A tryptophan sits in a loop at the site considered here, among aromatic, acidic and basic residues. The target is the protein with UniProt accession A3DCH1, and the binder is a nanobody.

Target sequence: NDLLYERTFDEGLCFPWHTCEDSGGKCDFAVVDVPGEPGNKAFRLTVIDKGQNKWSVQMRHRGITLEQGHTYTVRFTIWSDKSCRVYAKIGQMGEPYTEYWNNNWNPFNLTPGQKLTVEQNFTMNYPTDDTCEFTFHLGGELAAGTPYYVYLDDVSLYDP

Starting nanobody: QLQLVESGGGLVQPGGSLRLSCEASGFTFSSYAMGWYRQAPGKQRELVAFISSGGSTNYADSVKGRFTISRDNAKNTVYLQMNSLRPEDTAIYYCAKDRGNPYGSEDYWGKGTPVTVSS

Computed backbone of the complex, before any changes:
């Protein structure tokens, strides 16, 4: 079973993926065709102002429940037209903001012209938590010179 | 201080319409995305409609085509126009300022406005 409601964007829909702006960050979103890939669409984030903090620009999916003892596979394809970094995490959307997966606290590097596909497993060792979100932070020191695009496609949080 | 005040809820027959309003104060309204959430008895609070600071919108499938979110930055107000209401839309509707800082305070919510759709 996949925990994400919207994964491929190919029907032109993106709910519940949405953006967040904080501390001077500014962004917007659209679902767009992927050049050279007929029928394939992606969620495109436009980073307009990087803001002060890594979390100042986000794209995220809420409404996630992680069950204790389950091992999940997280997968996504992400790319940008500029050299930038992205901090991806799955965790609580409220205090204390526990992060259950975050690539060992390491941002991913994006290189223009290269799609990055990430696939990792993690086990939920905490009590079952229905307050989770999958979010990508792109602001502050993570950002490139604005404006630019970041694309997300084929995103999954799978519970076998 | 920071306040979100919802209004416009009430009792309506199936097929009817309601317009919810949420007036914001205590922050720079135009700089933040806003959302409408709802919570039915015994269920978790769920996002229904989202509007970015730039005006892009997104809707849950259950309400798409029936509900419209909009904002008036001059009035610090976000709206939810609800048409073709169904009994399944019965819930308390909350306006929310979108939380960005993962290390700060909780999302800020209004007190909610109840909507009852009954035949």
């Amino acid at each position: 079973n996949d925990l994400l409601y919207e994964r491929t964007f190919d029907e032109g829909l993106c709910f519940p993926w949405h953006t967040c702006e904080d501390s001077g960050g500014k962004c917007d979103f659209a679902v767009v065709d992927v050049p050279g890939e007929p029928g394939n669409k992606a969620f495109r984030l436009t980073v307009i102002d990087k803001g002060q903090n890594k979390w100042s620009v986000q794209m995220r999916h809420r409404g996630i429940t992680l069950e204790q003892g389950h091992t999940y596979t997280v997968r996504f394809t992400i790319w940008s037209d500029k050299s930038c970094r992205v901090y991806a995490k799955i965790g609580q959307m409220g205090e204390p903001y526990t992060e259950y997966w975050n690539n060992n606290w390491n941002p991913f590097n994006l290189t223009p012209g290269q799609k990055l596909t990430v696939e990792q497993n993690f086990t939920m060792n905490y009590p079952t938590d229905d307050t989770c979100e999958f979010t990508f932070h792109l602001g502050g020191e993570l950002a490139a010179g604005t404006p630019y695009y970041v694309y997300l496609d084929d995103v999954s949080l799978y519970d076998p | 201080q920071l306040q979100l005040v919802e209004s416009g809820g009430g009792l309506v027959q199936p097929g009817g319409s309601l317009r919810l309003s949420c007036e914001a104060s205590g922050f720079t309204f135009s700089s933040y995305a806003m959302g409408w959430y709802r919570q039915a008895p015994g269920k978790q609070r769920e996002l229904v409609a989202f509007i970015s600071s730039g005006g892009s919108t997104n809707y849950a499938d259950s309400v798409k085509g029936r509900f419209t979110i909009s904002r008036d930055n001059a009035k610090n107000t976000v709206y939810l126009q609800m048409n073709s209401l169904r009994p399944e839309d019965t819930a308390i509707y909350y306006c929310a300022k979108d939380r960005g800082n993962p290390y700060g305070s909780e999302d800020y919510w209004g007190k909610g406005t109840p909507v009852t759709v009954s035949s």

That tryptophan is target W55. Numbering runs sequentially along each chain, not by an antibody scheme, and residues belong to the binder unless marked as the target's. All structures are computed, so every effect on binding is a prediction rather than a measurement.

## Design 1: S52K/N58F/N101L/S105F

S52K/N58F changes the binding loop CDR2, and N101L/S105F changes CDR3. The starting nanobody has no reliable placement on the target, so the old contacts are unknown. Under these mutations, the predicted interface becomes neither stronger nor weaker. Placement stays uncertain, and the start remains the working design.

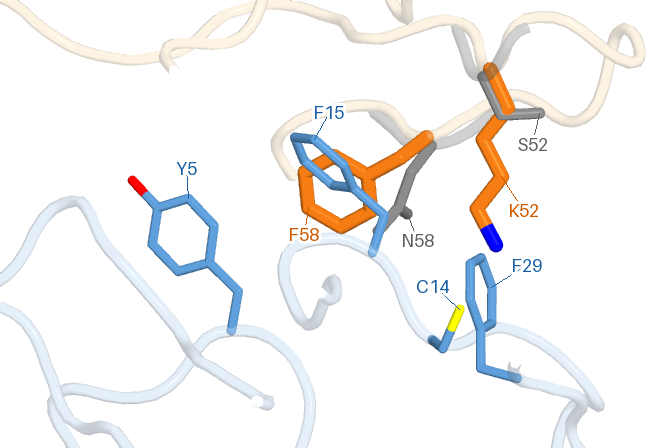
N58F and S52K with target Y5, C14, F15 and F29, the old binder laid onto the new pose; old side chains are gray, new ones orange and target residues blue. Throughout, dashed lines are the polar contacts of just the one model drawn; the text goes by what most predictions agree on, which may be fewer bonds.

## Design 2: N101E

This mutation puts an acid in place of a CDR3 amide whose partners are unknown. In terms of binding, N101E presumably leaves the binder on par with the working design. It still finds no dependable pose, and the mutation is dropped.

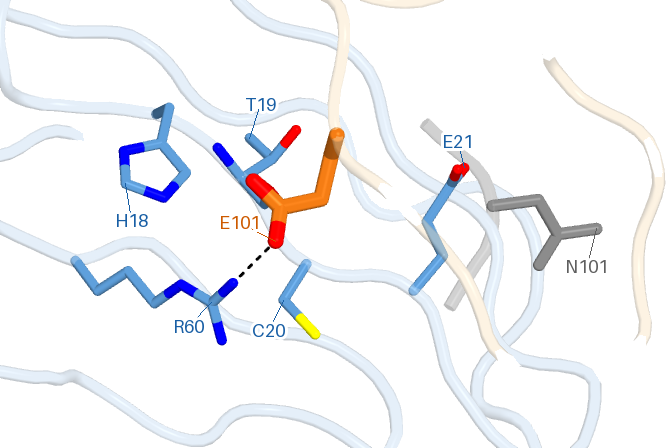
N101E with target H18, T19, C20, E21 and R60, the old binder laid onto the new pose.

## Design 3: G35N/N101T/Y103W

G35 in CDR1 gains a side chain, while CDR3 receives a threonine and a larger aromatic ring. None of the old residues has assignable contacts. When it comes to this trio, predicted binding stays where it was. The pose is unresolved, and nothing is kept.

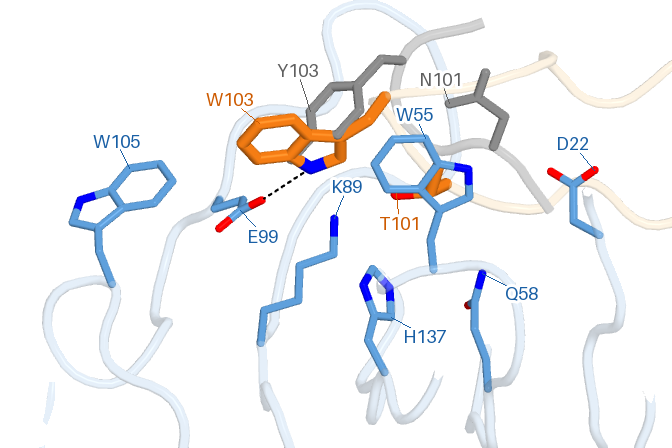
N101T and Y103W with target residues including D22, W55 and Q58.

## Design 4: G35S/D61Y/N101T/Y103W

The same CDR3 mutations come with serine at 35 and a tyrosine replacing framework D61, again with no known old contacts. What this variant does to predicted binding is improve it.

A credible pose appears: Y61 rests against target L13, T101 grazes target W55 and Y97, and W103 brushes target Y97. S35 has no consistent partner. Design 3 suggests that the CDR3 pair is insufficient, and the hydrophobic contact of Y61 plausibly helps, but position 35 differs too. All four mutations enter the working design.

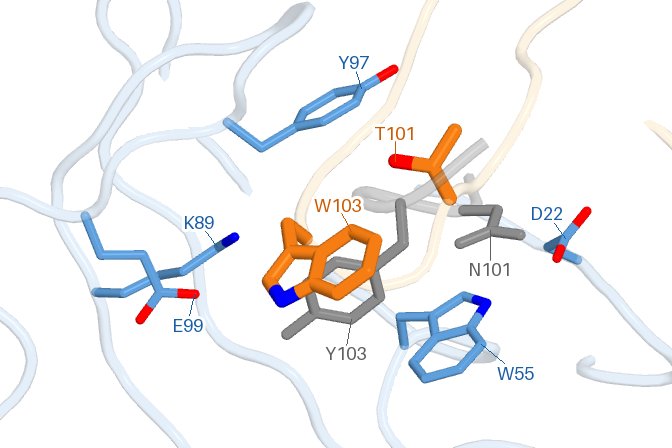
N101T and Y103W with target residues including D22, W55 and Y97.

## Design 5: G100S

G100 in CDR3 lightly touches target C20, D22, W55 and Q58. G100S is likely a setback for predicted binding, though with some doubt.

The serine hydrogen-bonds to target D22, and T101 and E106 gain contacts, but the S53 backbone loses its hydrogen bond to target E21. A local gain may come at the cost of fit elsewhere. The working design keeps glycine.

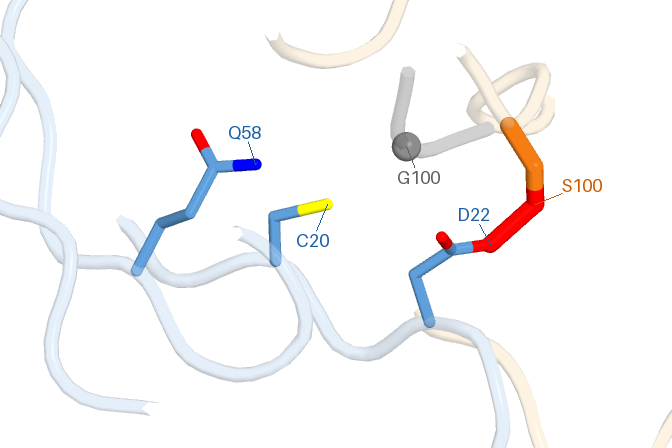
G100S with target C20, D22 and Q58.

## Design 6: S105E

S105 in CDR3 makes no lasting contact with the target. Under S105E, the modelled interface probably becomes weaker.

The glutamate lies against target E95, so repulsion between like charges is a reasonable explanation. Other contacts also shift, including loss of the S53 backbone bond to target E21. The mutation is discarded.

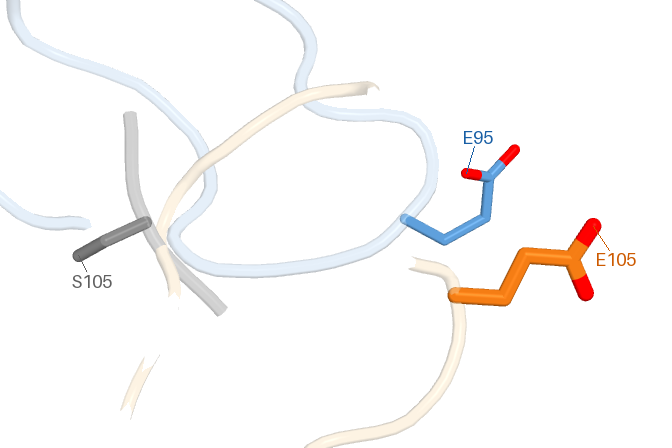
S105E with target E95, the old binder laid onto the new pose.

## Design 7: S35T

This mutation adds a methyl group to S35, which has no regular target partner. For binding, S35T presumably puts the binder level with the working design.

Threonine does not engage the target either, which may explain the indifference despite some rearranged contacts elsewhere. Serine stays.

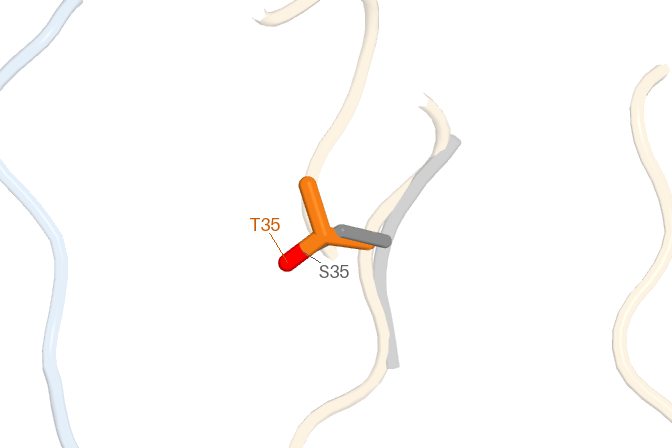
S35T, with no target residue close enough to be drawn.

## Design 8: Y61D/S105I

Y61, which leans on target L13, reverts to aspartate, and the unengaged S105 becomes isoleucine. With this pair, predicted binding gets far worse.

The binder can no longer be placed reliably, leaving no new contacts to read. Losing the aromatic ring is a possible cause, but this design cannot separate the mutations. Neither is kept.

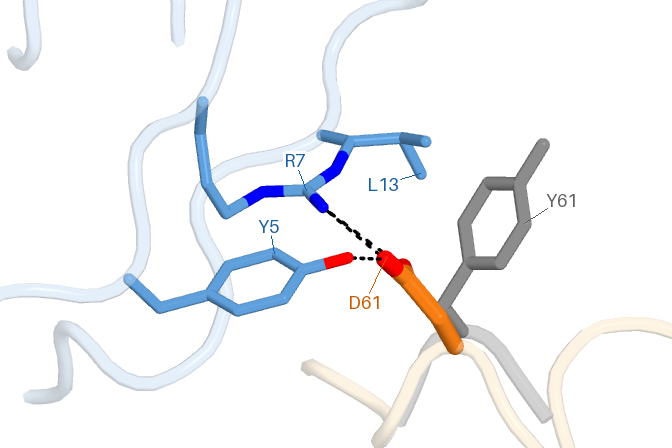
Y61D with target Y5, R7 and L13.

## Design 9: A33S/S105I

A33 in CDR1 only skims target E21, and S105 lacks a steady partner. What A33S/S105I does to predicted binding is improve it greatly.

S33 hydrogen-bonds to target E21. I105 packs against target C20, D22 and W55, and its backbone hydrogen-bonds to target Y97. A hydroxyl suits the acid, and a branched side chain plausibly fills space that serine leaves empty, though neither mutation is isolated. Both join the working design. The result also points toward Y61D as the trouble in design 8.

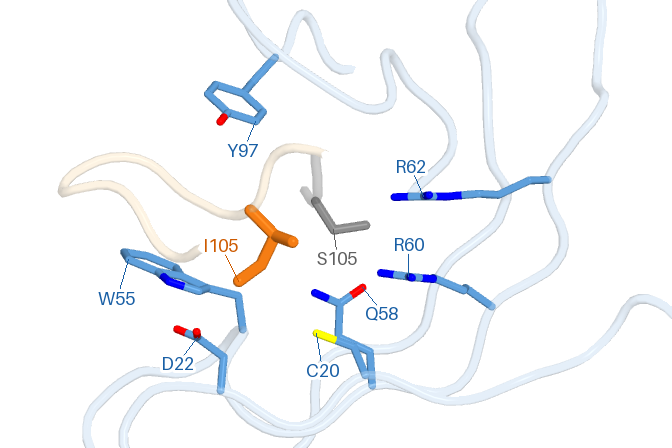
S105I with target residues including C20, D22, W55 and Y97.

## Design 10: N58T/Y61D/I105E

N58 lies against target C14, F15 and F29 and hydrogen-bonds to the backbone of target F15 and W17. Y61 now contacts target Y5, L13 and F15 and bonds to target E6, while I105 meets target C20, D22, W55 and Y97. Replacing all three is predicted to be a major setback.

No trustworthy pose survives. Trading packing side chains for acids near an already acidic surface may be responsible, but the blame cannot be divided. The working design stands.

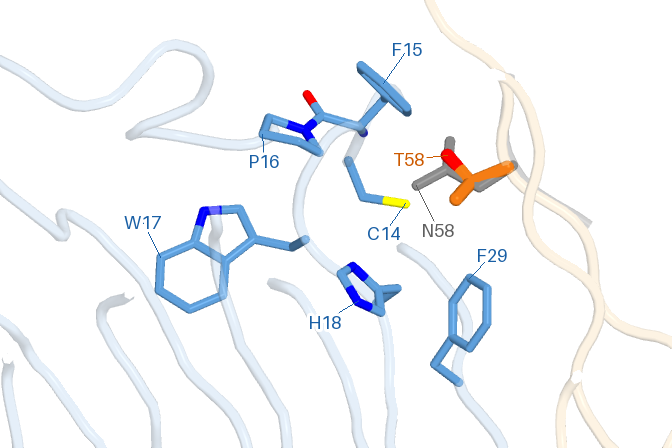
N58T with target residues including C14, F15, W17 and F29.

## Design 11: D107E

D107 in CDR3 forms a salt bridge with target R62, and glutamate extends the same charge by one carbon. Under D107E, the computed interface becomes much weaker.

E107 bridges to both target R60 and R62, yet I105 loses its packing against target C20, and the S53 backbone loses target E21. The longer side chain may nudge the binder out of position, although the contacts do not explain so large a drop. Aspartate stays.

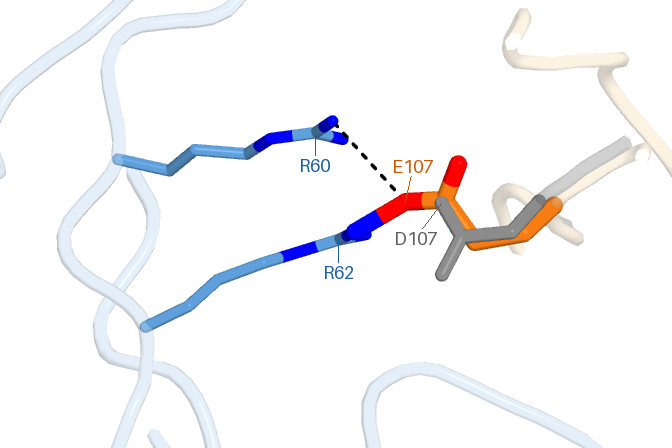
D107E with target R60 and R62.

## Design 12: Y61D

This single mutation removes the tyrosine that touches target Y5, L13 and F15 and hydrogen-bonds to target E6. In terms of predicted binding, Y61D makes the binder far inferior to the working design.

D61 touches and hydrogen-bonds to target Y5 but gives up the other partners. In CDR3, G100 loses its bond to target D22 and W103 leaves target Y97. In this background, the ring seems to steady the whole pose, and Y61 is retained.

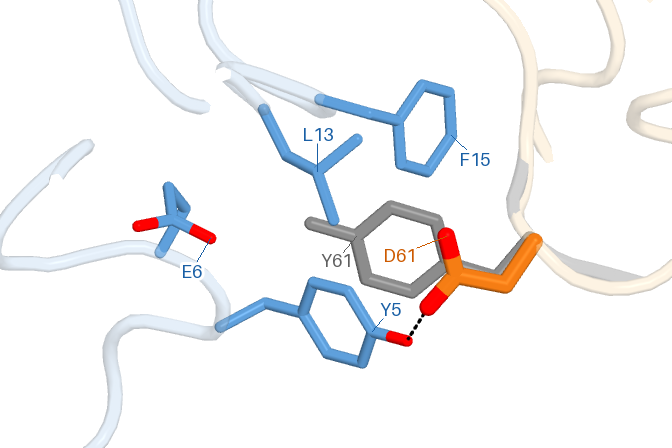
Y61D with target Y5, E6, L13 and F15.

## Design 13: G100S/I105T

G100 bonds through its backbone to target D22, and I105 sits against target C20, D22 and W55, with a backbone bond to target Y97. When it comes to G100S/I105T, predicted binding gets better.

Both backbone bonds persist, and S100 adds a side-chain hydrogen bond to target D22. T105 still packs against target C20 and D22 and now bonds to target Q58, while target W55 trades that position's packing for a bond to the G104 backbone. Since G100S alone looks unfavorable in design 5, its value may depend on its surroundings, or T105 may supply the gain. Both mutations are carried forward.

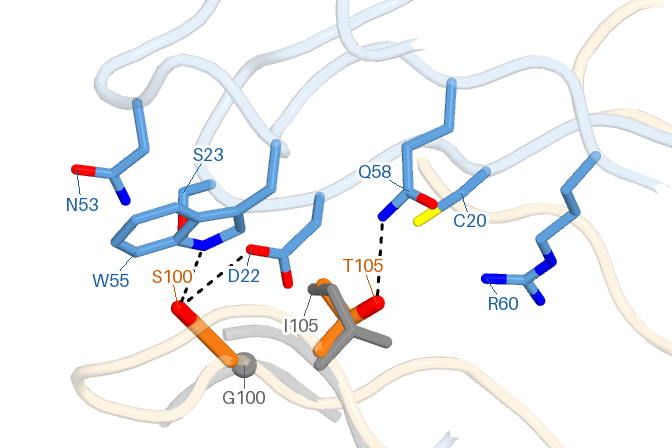
I105T and G100S with target residues including C20, D22, W55 and Q58.

## Design 14: K97R/S100G

K97 in CDR3 has no stable target contact, whereas S100 holds target D22 by backbone and side chain. What this variant does to expected binding is reduce it sharply.

R97 finds no partner, and G100 keeps only the backbone bond. P102 gains packing against target W55, but G104 loses its bond there, and T101 and W103 lose contacts with target Y97. The serine may organize this loop, or arginine may disturb it indirectly. Both mutations are rejected.

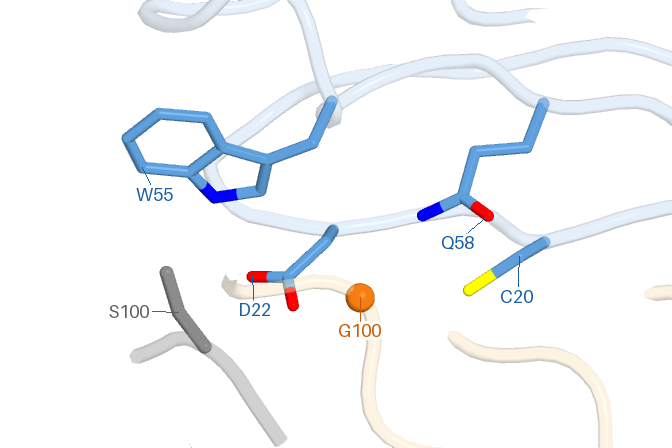
S100G with target C20, D22, W55 and Q58, the old binder laid onto the new pose.

## Design 15: N58T/Y61D/D107E

N58 contacts target C14, F15, W17 and F29, Y61 engages target E6, L13 and F15, and D107 pairs with target R62. For predicted binding, the combination is likely a wash.

T58 retains the bond to the target F15 backbone and the packing against target F29. D61 bonds to target Y5, E107 keeps the salt bridge, and K64 now rests on target L13. Y61D and D107E are each costly in an earlier background, so the revised CDR3 or T58 may compensate, but the contacts do not settle this. The working design is unchanged.

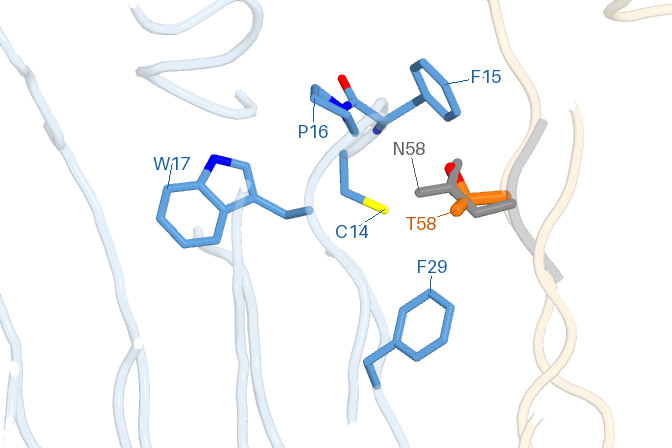
N58T with target C14, F15, P16, W17 and F29.

## What the predictions favor

The best design overall is design 13, which carries A33S/G35S/D61Y/G100S/N101T/Y103W/S105T. Its modelled interface is confident, and it is predicted to bind far better than the start.

Final sequence: QLQLVESGGGLVQPGGSLRLSCEASGFTFSSYSMSWYRQAPGKQRELVAFISSGGSTNYAYSVKGRFTISRDNAKNTVYLQMNSLRPEDTAIYYCAKDRSTPWGTEDYWGKGTPVTVSS

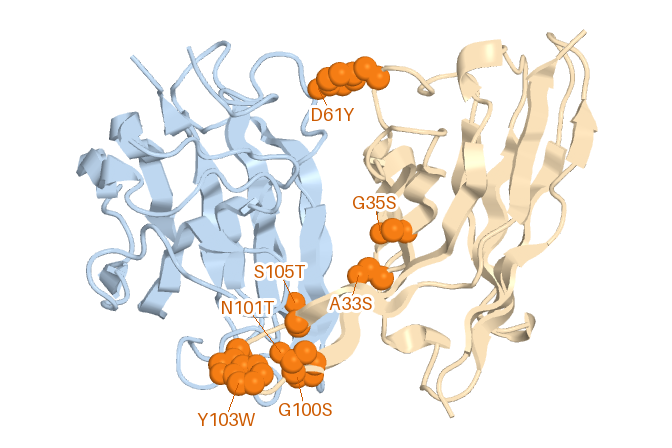
The whole final complex, with the target pale blue, the binder pale orange and side chains that differ from the start as orange spheres.

In CDR3, the predictions favor small hydroxyl-bearing residues facing target D22 and Q58: serine at 100 together with threonine at 105, where branched, uncharged isoleucine also fits. T101 and W103 meet target Y97, the G104 backbone holds target W55, and aspartates at 98 and 107 pair with target R60 and R62.

Elsewhere, they favor tyrosine at framework position 61 against target L13 and F15, with L47, F50 and N58 covering the patch around target F15, H18 and F29. Serines at 52, 53 and 56 offer hydrogen bonds to target E21 and D28. Serine at 33 accompanies a large gain, though its own share is unknown.

The predictions discourage an acid at 105, near target E95, and the K97R/S100G pair. Y61D and D107E are risky alone, although tolerated in one combination, so judge each mutation in its own background and by its effect on the whole interface.